Reading a minibinder against FliW, one edit at a time

The target is FliW, a flagellar assembly factor from the bacterium Tumebacillus; the sequence shown may be only one domain of it. In bacteria, FliW binds flagellin, the protein that forms the flagellar filament. Nothing here has been measured in a binding experiment: the structures and the effects of the edits are all computed predictions.

Target, FliW: MEITSVLFGKLEIEEHAILQFPEGLFGLEEVREYVIFKQDDSLPFAYLQAKEEPGVCLLLADPFVFHPAYEFELSAQDLQALGDPEPMNVQLWVTVTTTEEMEHSTMNLLAPIVVNADKSLARQVVLHNTGYQSRTPLFPRKGEA

Starting binder, 80 residues: GKMIFRRPRLPEKIQRFLIELYREFFTMNFPDFLQNPKEKILEFIDENAEEFGFTEEDKEEIKEFIDSFSDNPTFYISFF

A model of the two together, with the target as the first chain:
């Protein structure tokens, strides 16, 4: 099937590549169907493109590359809402907010996006009581110890 | 059950290298990454190996880490 992105133009995707976000994303609760795609397999980034909204496209990052100590547990309720995924089928992303100085971009470690690839199902989950922040610097500032 | 999300820690020098690699990506110092990113990453590893003190085992560990991104069943869509 074909979808349209303001960033990438026309995209040809398989229908099974569409991810369902039953509760949407925070601030975008009405947009519930997305595709995740990468410019390249060797980069720890991806794009989250809404199926029906060409102007809705978010930058994603692999948080373990940029914050190696990142660690959390999902509740049984969160796992059930994701269709009780097997660990091998789970993917994890965080949203990136870019700024005028790209080096000062932030990632949302508080609310990762968890994907059950087996069921094409995804949710943005808040990690309560962890101390992670929604605007964590993606890179350490150059020259800081 | 419970499911814990974490990744085994890479050696600190490799972690710093990866941060610098992807920081350079954001500054567009490597515009050719988008054409042949794996090949360019391998060149970047070799160019910086002495500075970071990489052994051949370190280089293989970096390659394996980068290759793990392709195990993601999220779909890759070609842009042509």

The target's site mixes greasy and acidic surface. L43, P44, V65, F66, F139 and P140 offer hydrophobic contact, while D40, D41, D62, E71, E73 and E103 carry negative charge. The binder's first strand runs beside the target's strand at F72 and L74, its helices 1 and 4 cover much of the greasy surface, and a loop around N72 sits near the target's Q91.

Each mutant below is built from the incumbent, meaning the best design so far, and is compared with it. At the outset the incumbent is the starting binder. A mutant replaces it only when it is predicted to bind better.

The first mutant carries K38N. The binder's K38 is on helix 3, where it only grazes the target's S42. Logged for K38N: binder likely on par with the incumbent, which stays. N38 grazes S42 in the same way. With so little contact on either side of the edit, there is probably little to gain or lose.

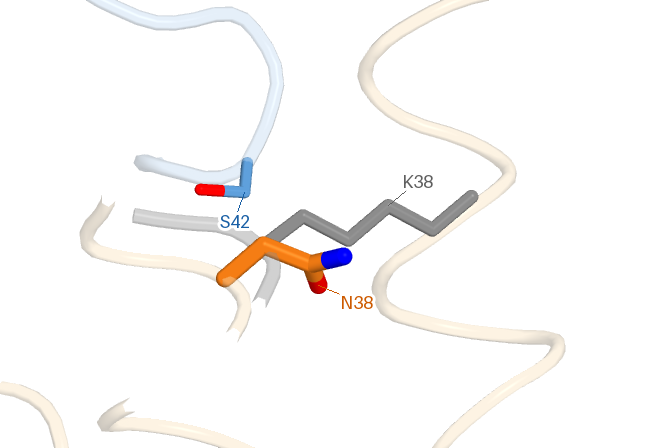
K38N in close-up, with the old side chain in gray, the new one in orange and the target's S42 in blue. Here and below, any dashes link polar atoms that lie close in one sampled model; a bond that most other predictions lack is treated as absent in the text.

The next mutant combines M3L and T74G. M3, on strand 1, shares a backbone hydrogen bond with the target's L74 and touches L79, P87 and V90; T74, in the loop, touches Q91. Flag on the pair: possible no-op for predicted affinity, so neither edit is kept. L3 holds on to L79 alone and G74 reaches nothing lasting, while L34 and P37 gain contacts with the target's Q39 and L43. Those gains may offset the losses, but the pair can't be separated.

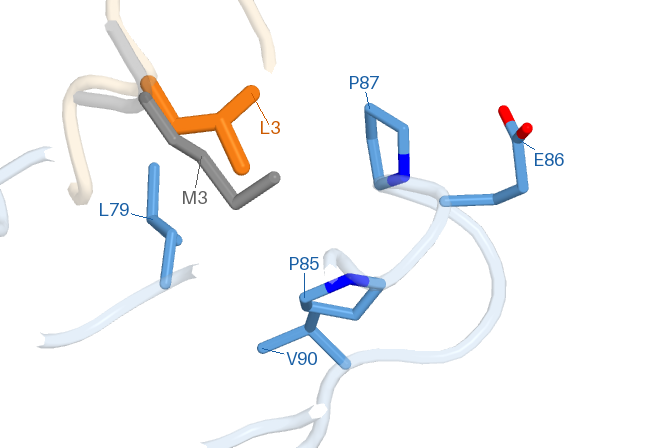
M3L is shown beside the target's L79, P85, E86, P87 and V90.

Two helix 1 edits come together next, I19D and R23L. I19 rests against the target's F66 and P140. R23 forms a salt bridge with E103, touches F139 and hydrogen-bonds to the backbone of P140. In terms of predicted binding, this mutant is a step backward from the incumbent, which stays. The model doesn't place either new side chain reliably, so no new contacts can be read. Putting a charge on greasy surface and removing one that faces E103 both look unfavorable, though the share of each is unknown.

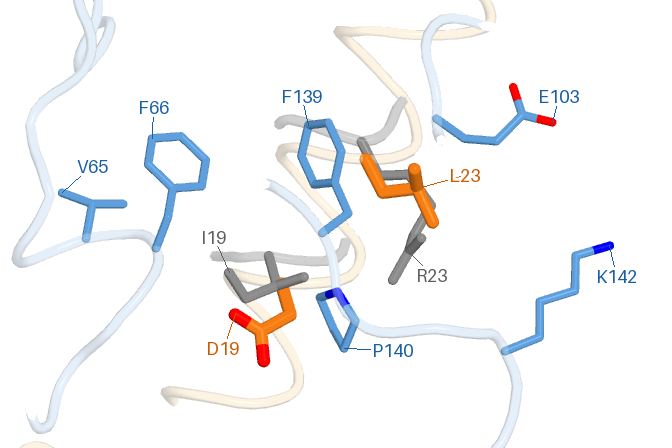
I19D and R23L are shown with the target's V65, F66, E103, F139, P140 and K142.

S70G is on helix 4, where S70 touches the target's D41. The modelled consequence of S70G for complex formation: no real difference, and the incumbent stays. G70 has no side chain to offer, but its backbone now hydrogen-bonds with the backbone of D41, which may make up for the lost contact.

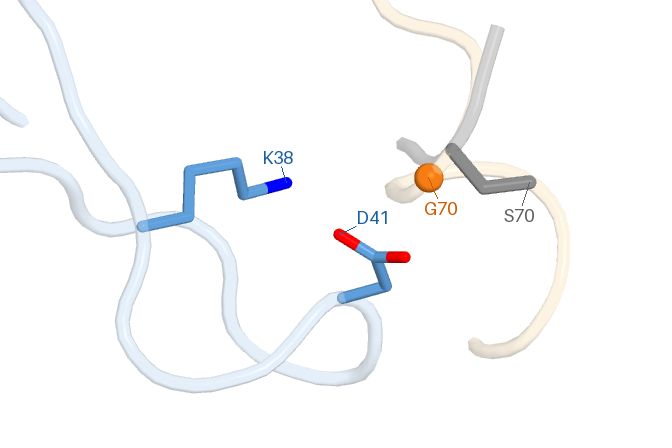
S70G is drawn with the target's K38 and D41.

F75L is in the loop after helix 4, and F75 has no lasting contact with the target. The edit is predicted to leave binding about unchanged, and it isn't carried forward. L75 makes no lasting contact either. Elsewhere P37 picks up L43 while Y22 lets go of it, a small exchange that fits the flat result.

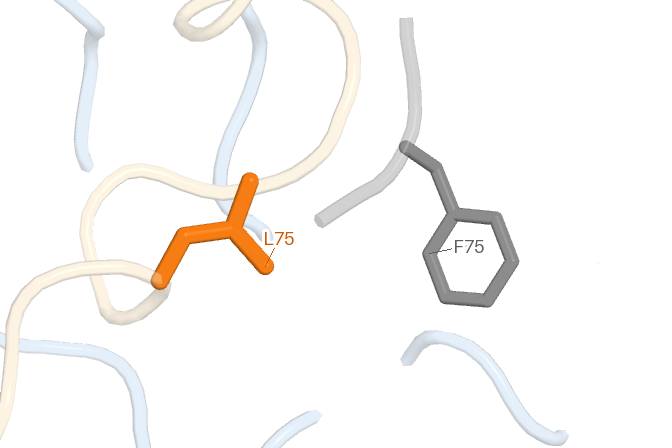
F75L is shown with the old binder laid onto the new pose, and no target residue is close enough to be drawn.

Let's talk about I4A, on strand 1, where I4 touches the target's E71. It isn't expected to change binding noticeably, and the incumbent stays. A4 only skims F72 and E73, and K2 loses its contact with E73 while P37 gains L43. A greasy side chain beside an acidic one probably contributes little, so trimming it may cost little.

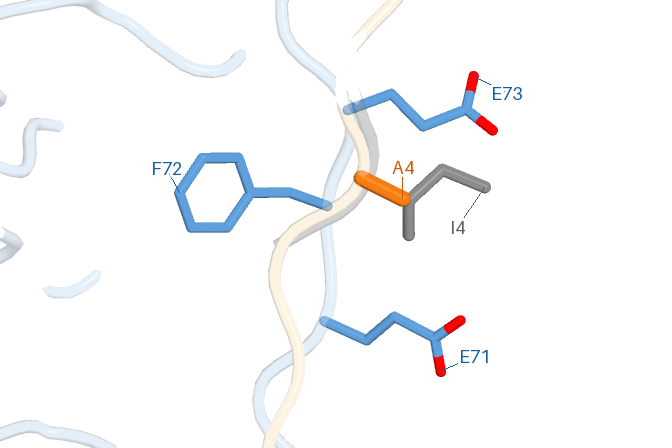
I4A is shown with the target's E71, F72 and E73.

The next mutant pairs L34N with N72L. L34, on helix 2, has no lasting target contact, and the loop's N72 touches Q91. Logged for this pair: binder likely on par with the incumbent, which is kept. N34 only brushes Q39, and L72 still touches Q91. F33 adds a backbone hydrogen bond to Q39 and P37 gains L43, yet the prediction doesn't move, and the contacts don't say why.

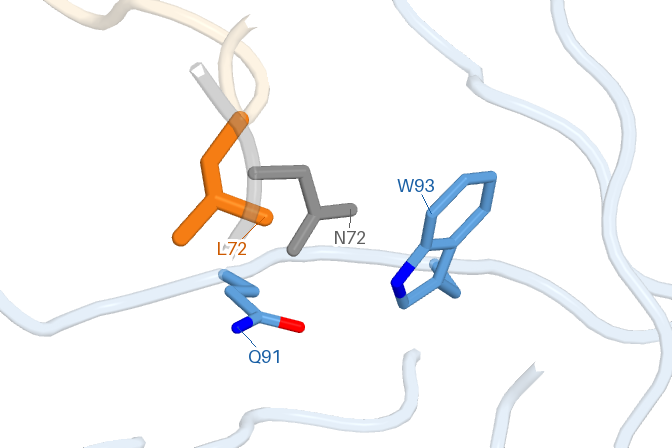
N72L is shown beside the target's Q91 and W93.

F69I changes a central helix 4 residue. F69 touches the target's S42, L43, P44 and V65, and its backbone hydrogen-bonds to K38. Flag on F69I: possible no-op for predicted affinity, with no change of incumbent. I69 keeps the backbone bond but touches only P44. S70 gains a backbone hydrogen bond with D41, which may offset part of the lost greasy contact.

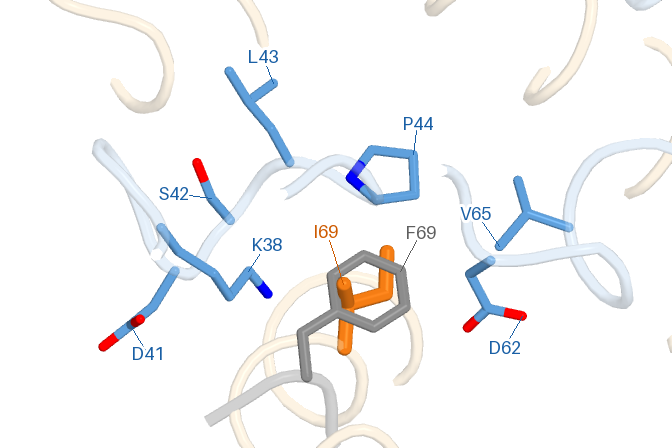
F69I is shown with the target's K38, D41, S42, L43, P44, D62 and V65.

Y76E falls on strand 2, where Y76 has no lasting contact with the target. In terms of predicted binding, Y76E is neither a clear gain nor a clear loss relative to the incumbent, which stays. E76 doesn't reach the target either, so even a change from aromatic to charged has little at the interface to disturb.

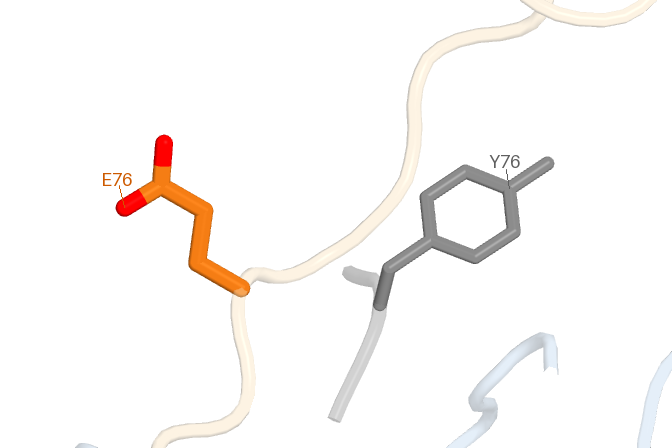
Y76E is shown with the old binder laid onto the new pose, and no target residue is close enough to be drawn.

R9K keeps a positive charge in the loop after strand 1, where R9 touches the target's P68. The modelled consequence of R9K for complex formation: about no difference, so it isn't adopted. K9 loses P68, while L34 gains Q39. Proline gives a positive charge no partner, so that contact was probably worth little.

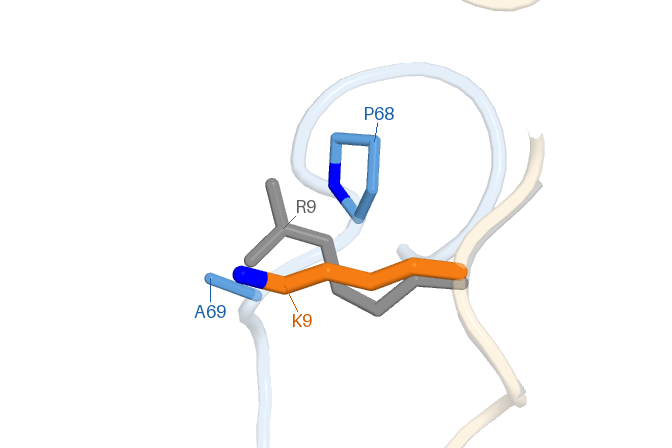
R9K is shown with the target's P68 and A69.

P37L is on helix 3, where P37 touches the target's D40. P37L is predicted to weaken binding to the target, and the incumbent stays. The model doesn't place L37 reliably, so the contacts don't explain the drop. Leucine lacks proline's rigidity, which may matter here.

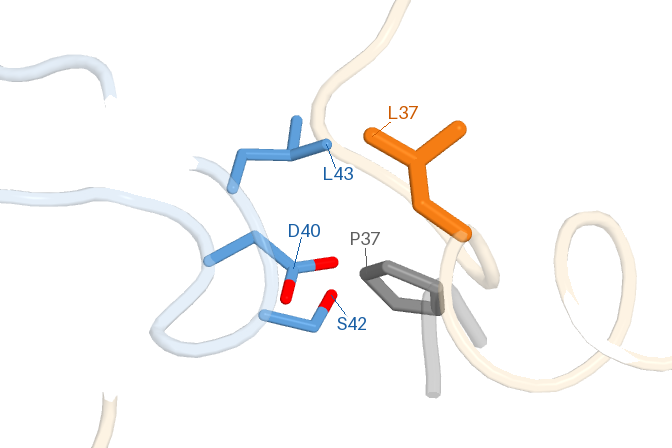
P37L is shown with the target's D40, S42 and L43.

Let's talk about S70K, at the helix 4 position beside the target's D41. It is predicted to help binding to the target, and this mutant becomes the incumbent. K70 touches D41, as S70 did, but now brings a positive charge to a negative one. That attraction is the likely reason.

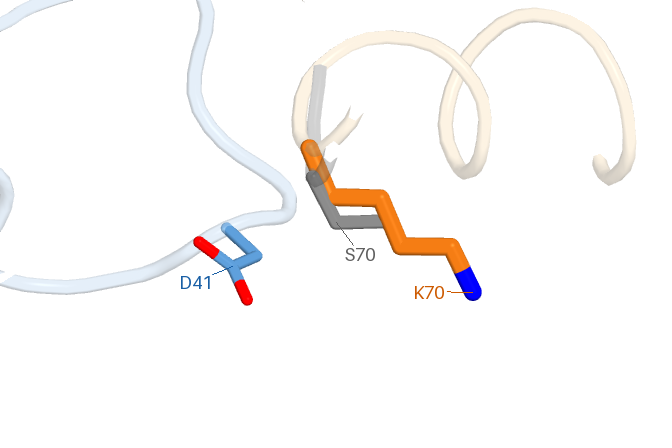
S70K is shown with the target's D41.

The next mutant adds Y22F and P73R to S70K. Y22, on helix 1, touches the target's L43, P44, V65 and F66, and its side chain hydrogen-bonds to the backbone of S42; P73, in the loop, touches Q91. Logged for this pair: binder likely much tighter than the incumbent, and both edits are carried forward. F22 keeps all four greasy contacts without the hydrogen bond. R73 has no lasting contact yet, while R7 trades its salt bridge with D62 for contact with P68, and T74 now touches D62. An all-greasy ring may suit this patch, but the gain can't be assigned to either edit.

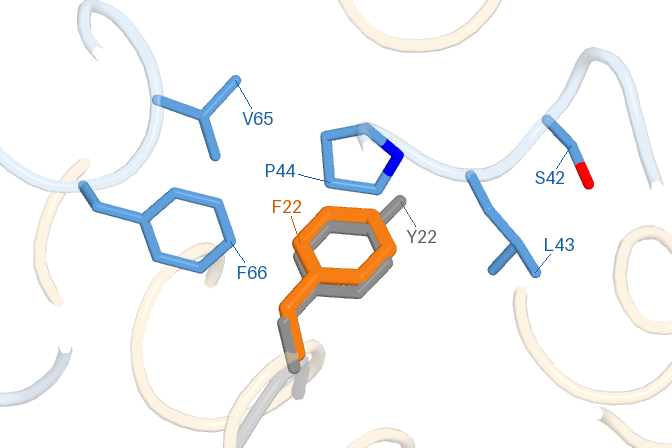
Y22F is shown with the target's S42, L43, P44, V65 and F66.

N72R returns to the loop. In the incumbent, N72 touches the target's Q91 and its side chain hydrogen-bonds to the backbone of L92. Flag on N72R: possible large loss of predicted affinity, so the incumbent stays. R72 still touches Q91 but loses the bond to L92, and T74 loses its hydrogen bond to D62. R7 regains its salt bridge with D62, which evidently doesn't compensate. A long, charged side chain may simply fit poorly here.

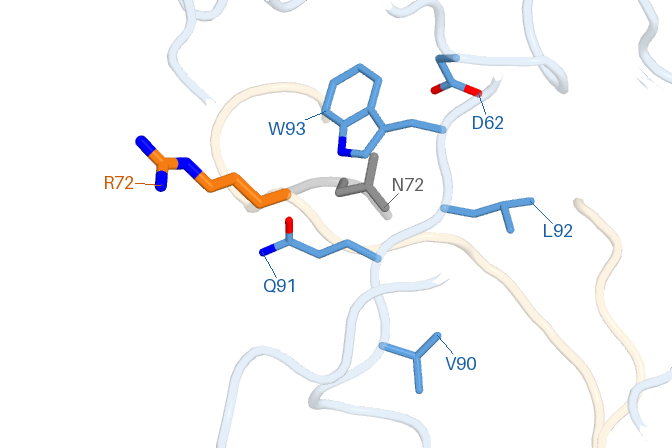
N72R is shown with the target's D62, V90, Q91, L92 and W93.

M3L comes back, now with P37G. M3 has its backbone bond to the target's L74 and touches L79, P85 and P87; P37 touches D40 and L43. In terms of predicted binding, this mutant is a large step backward from the incumbent, which is kept. L3 makes only faint contact with F72, E73, L74 and L79. G37 gains a backbone hydrogen bond to D40 but has no side chain to touch L43. Weaker contact at both ends may explain the drop, with no way to divide it between the edits.

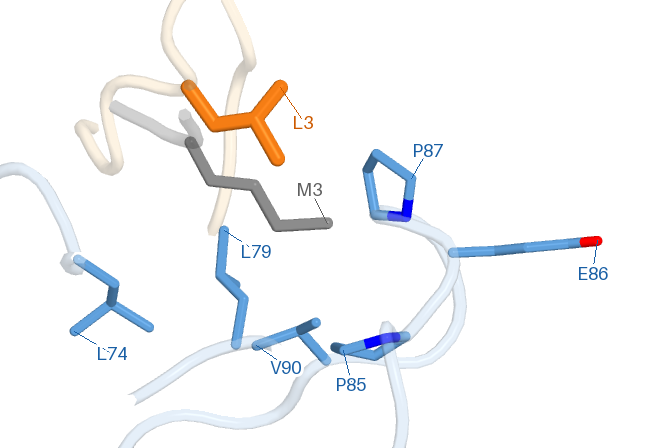
M3L is shown with the target's L74, L79, P85, E86, P87 and V90.

F69L tries another greasy side chain on helix 4. F69 still touches the target's S42, L43, P44 and V65, with its backbone bonded to K38. The modelled consequence of F69L for complex formation: a loss, and the incumbent stays. L69 keeps the backbone bond, L43 and P44, but drops S42 and V65. Losing the broad aromatic ring may hurt, although F69I looked neutral in the earlier incumbent, so the contacts alone don't settle it.

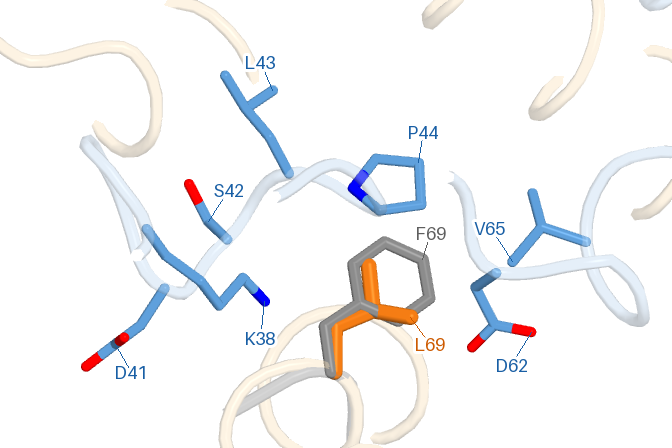
F69L is shown with the target's K38, D41, S42, L43, P44, D62 and V65.

T74S is a small edit in the loop, where T74 touches the target's D62 and hydrogen-bonds to it. T74S is predicted to strengthen binding to the target, and it becomes part of the incumbent. S74 keeps the hydrogen bond. Around it, Q15 gains a hydrogen bond to the backbone of V65 and R73 now touches M88, while F22 loses L43 and N72 loses its bond to L92. The smaller side chain may let the loop settle better.

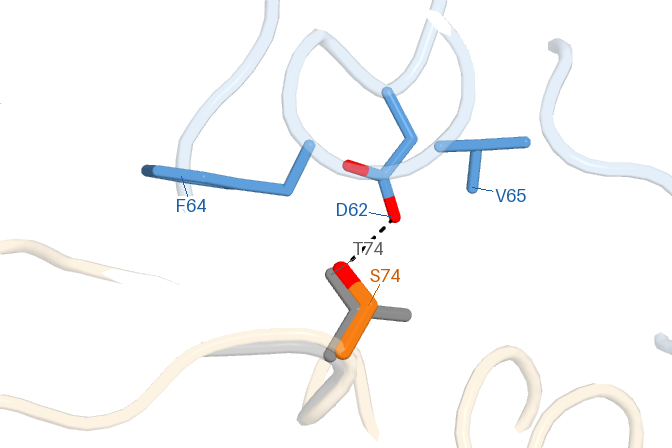
T74S is shown with the target's D62, F64 and V65.

Let's talk about L34M, on helix 2, where L34 touches the target's Q39. It isn't expected to change binding much, and the incumbent stays. M34 touches both Q39 and L43, F22 and F25 also reach L43, and K70 gains a backbone hydrogen bond to K38. These extra contacts bring no predicted benefit, and the model doesn't show why.

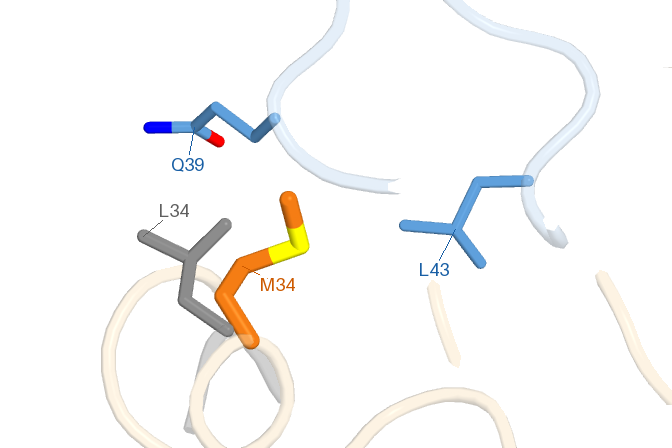
L34M is shown with the target's Q39 and L43.

The overall best design is therefore the starting binder with S70K, Y22F, P73R and T74S, and it is predicted to bind far better than the start.

Final binder: GKMIFRRPRLPEKIQRFLIELFREFFTMNFPDFLQNPKEKILEFIDENAEEFGFTEEDKEEIKEFIDSFKDNRSFYISFF

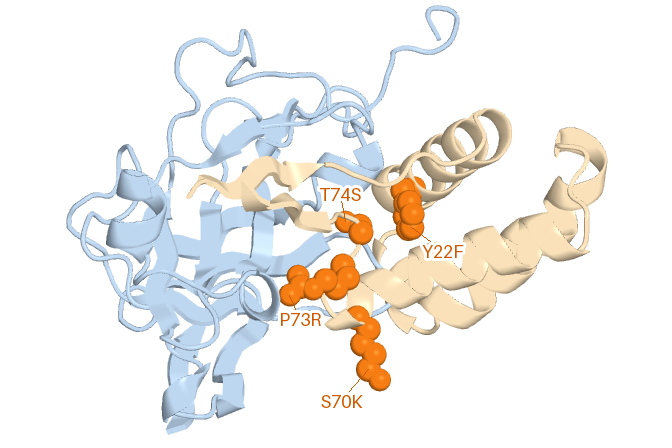
The whole final complex has the target in pale blue and the binder in pale orange, with the side chains that differ from the start as orange spheres.

What does this target want from a binder? The predictions favor a strand laid along the target's F72 and L74, with positive side chains such as K2 and R6 facing E73 and E71; neither of those two was varied. On helix 1, they favor greasy side chains at 19, 22 and 26 against F66, P44, V65 and F139. Position 26 is untested, and 19 and 22 were changed only alongside other edits. R23 is worth keeping for its bond to the backbone of P140, with the same caution.

On helix 4, a positive side chain at 70 suits D41, where glycine merely matched serine. Phenylalanine is the safer choice at 69: leucine is predicted to cost binding, though isoleucine came out even. Proline looks best at 37, since leucine lowers the prediction alone and glycine does so alongside M3L.

In the loop, a small hydroxyl side chain at 74 can serve D62, and serine is favored over threonine. Arginine is best avoided at 72, while at 73 it belongs to the best design, its own share of the gain unproven. Positions 9, 38, 75 and 76 offer little leverage in the changes tried. The broad lesson is to match charge with charge, keep greasy surface covered, and not expect every added contact to improve the prediction.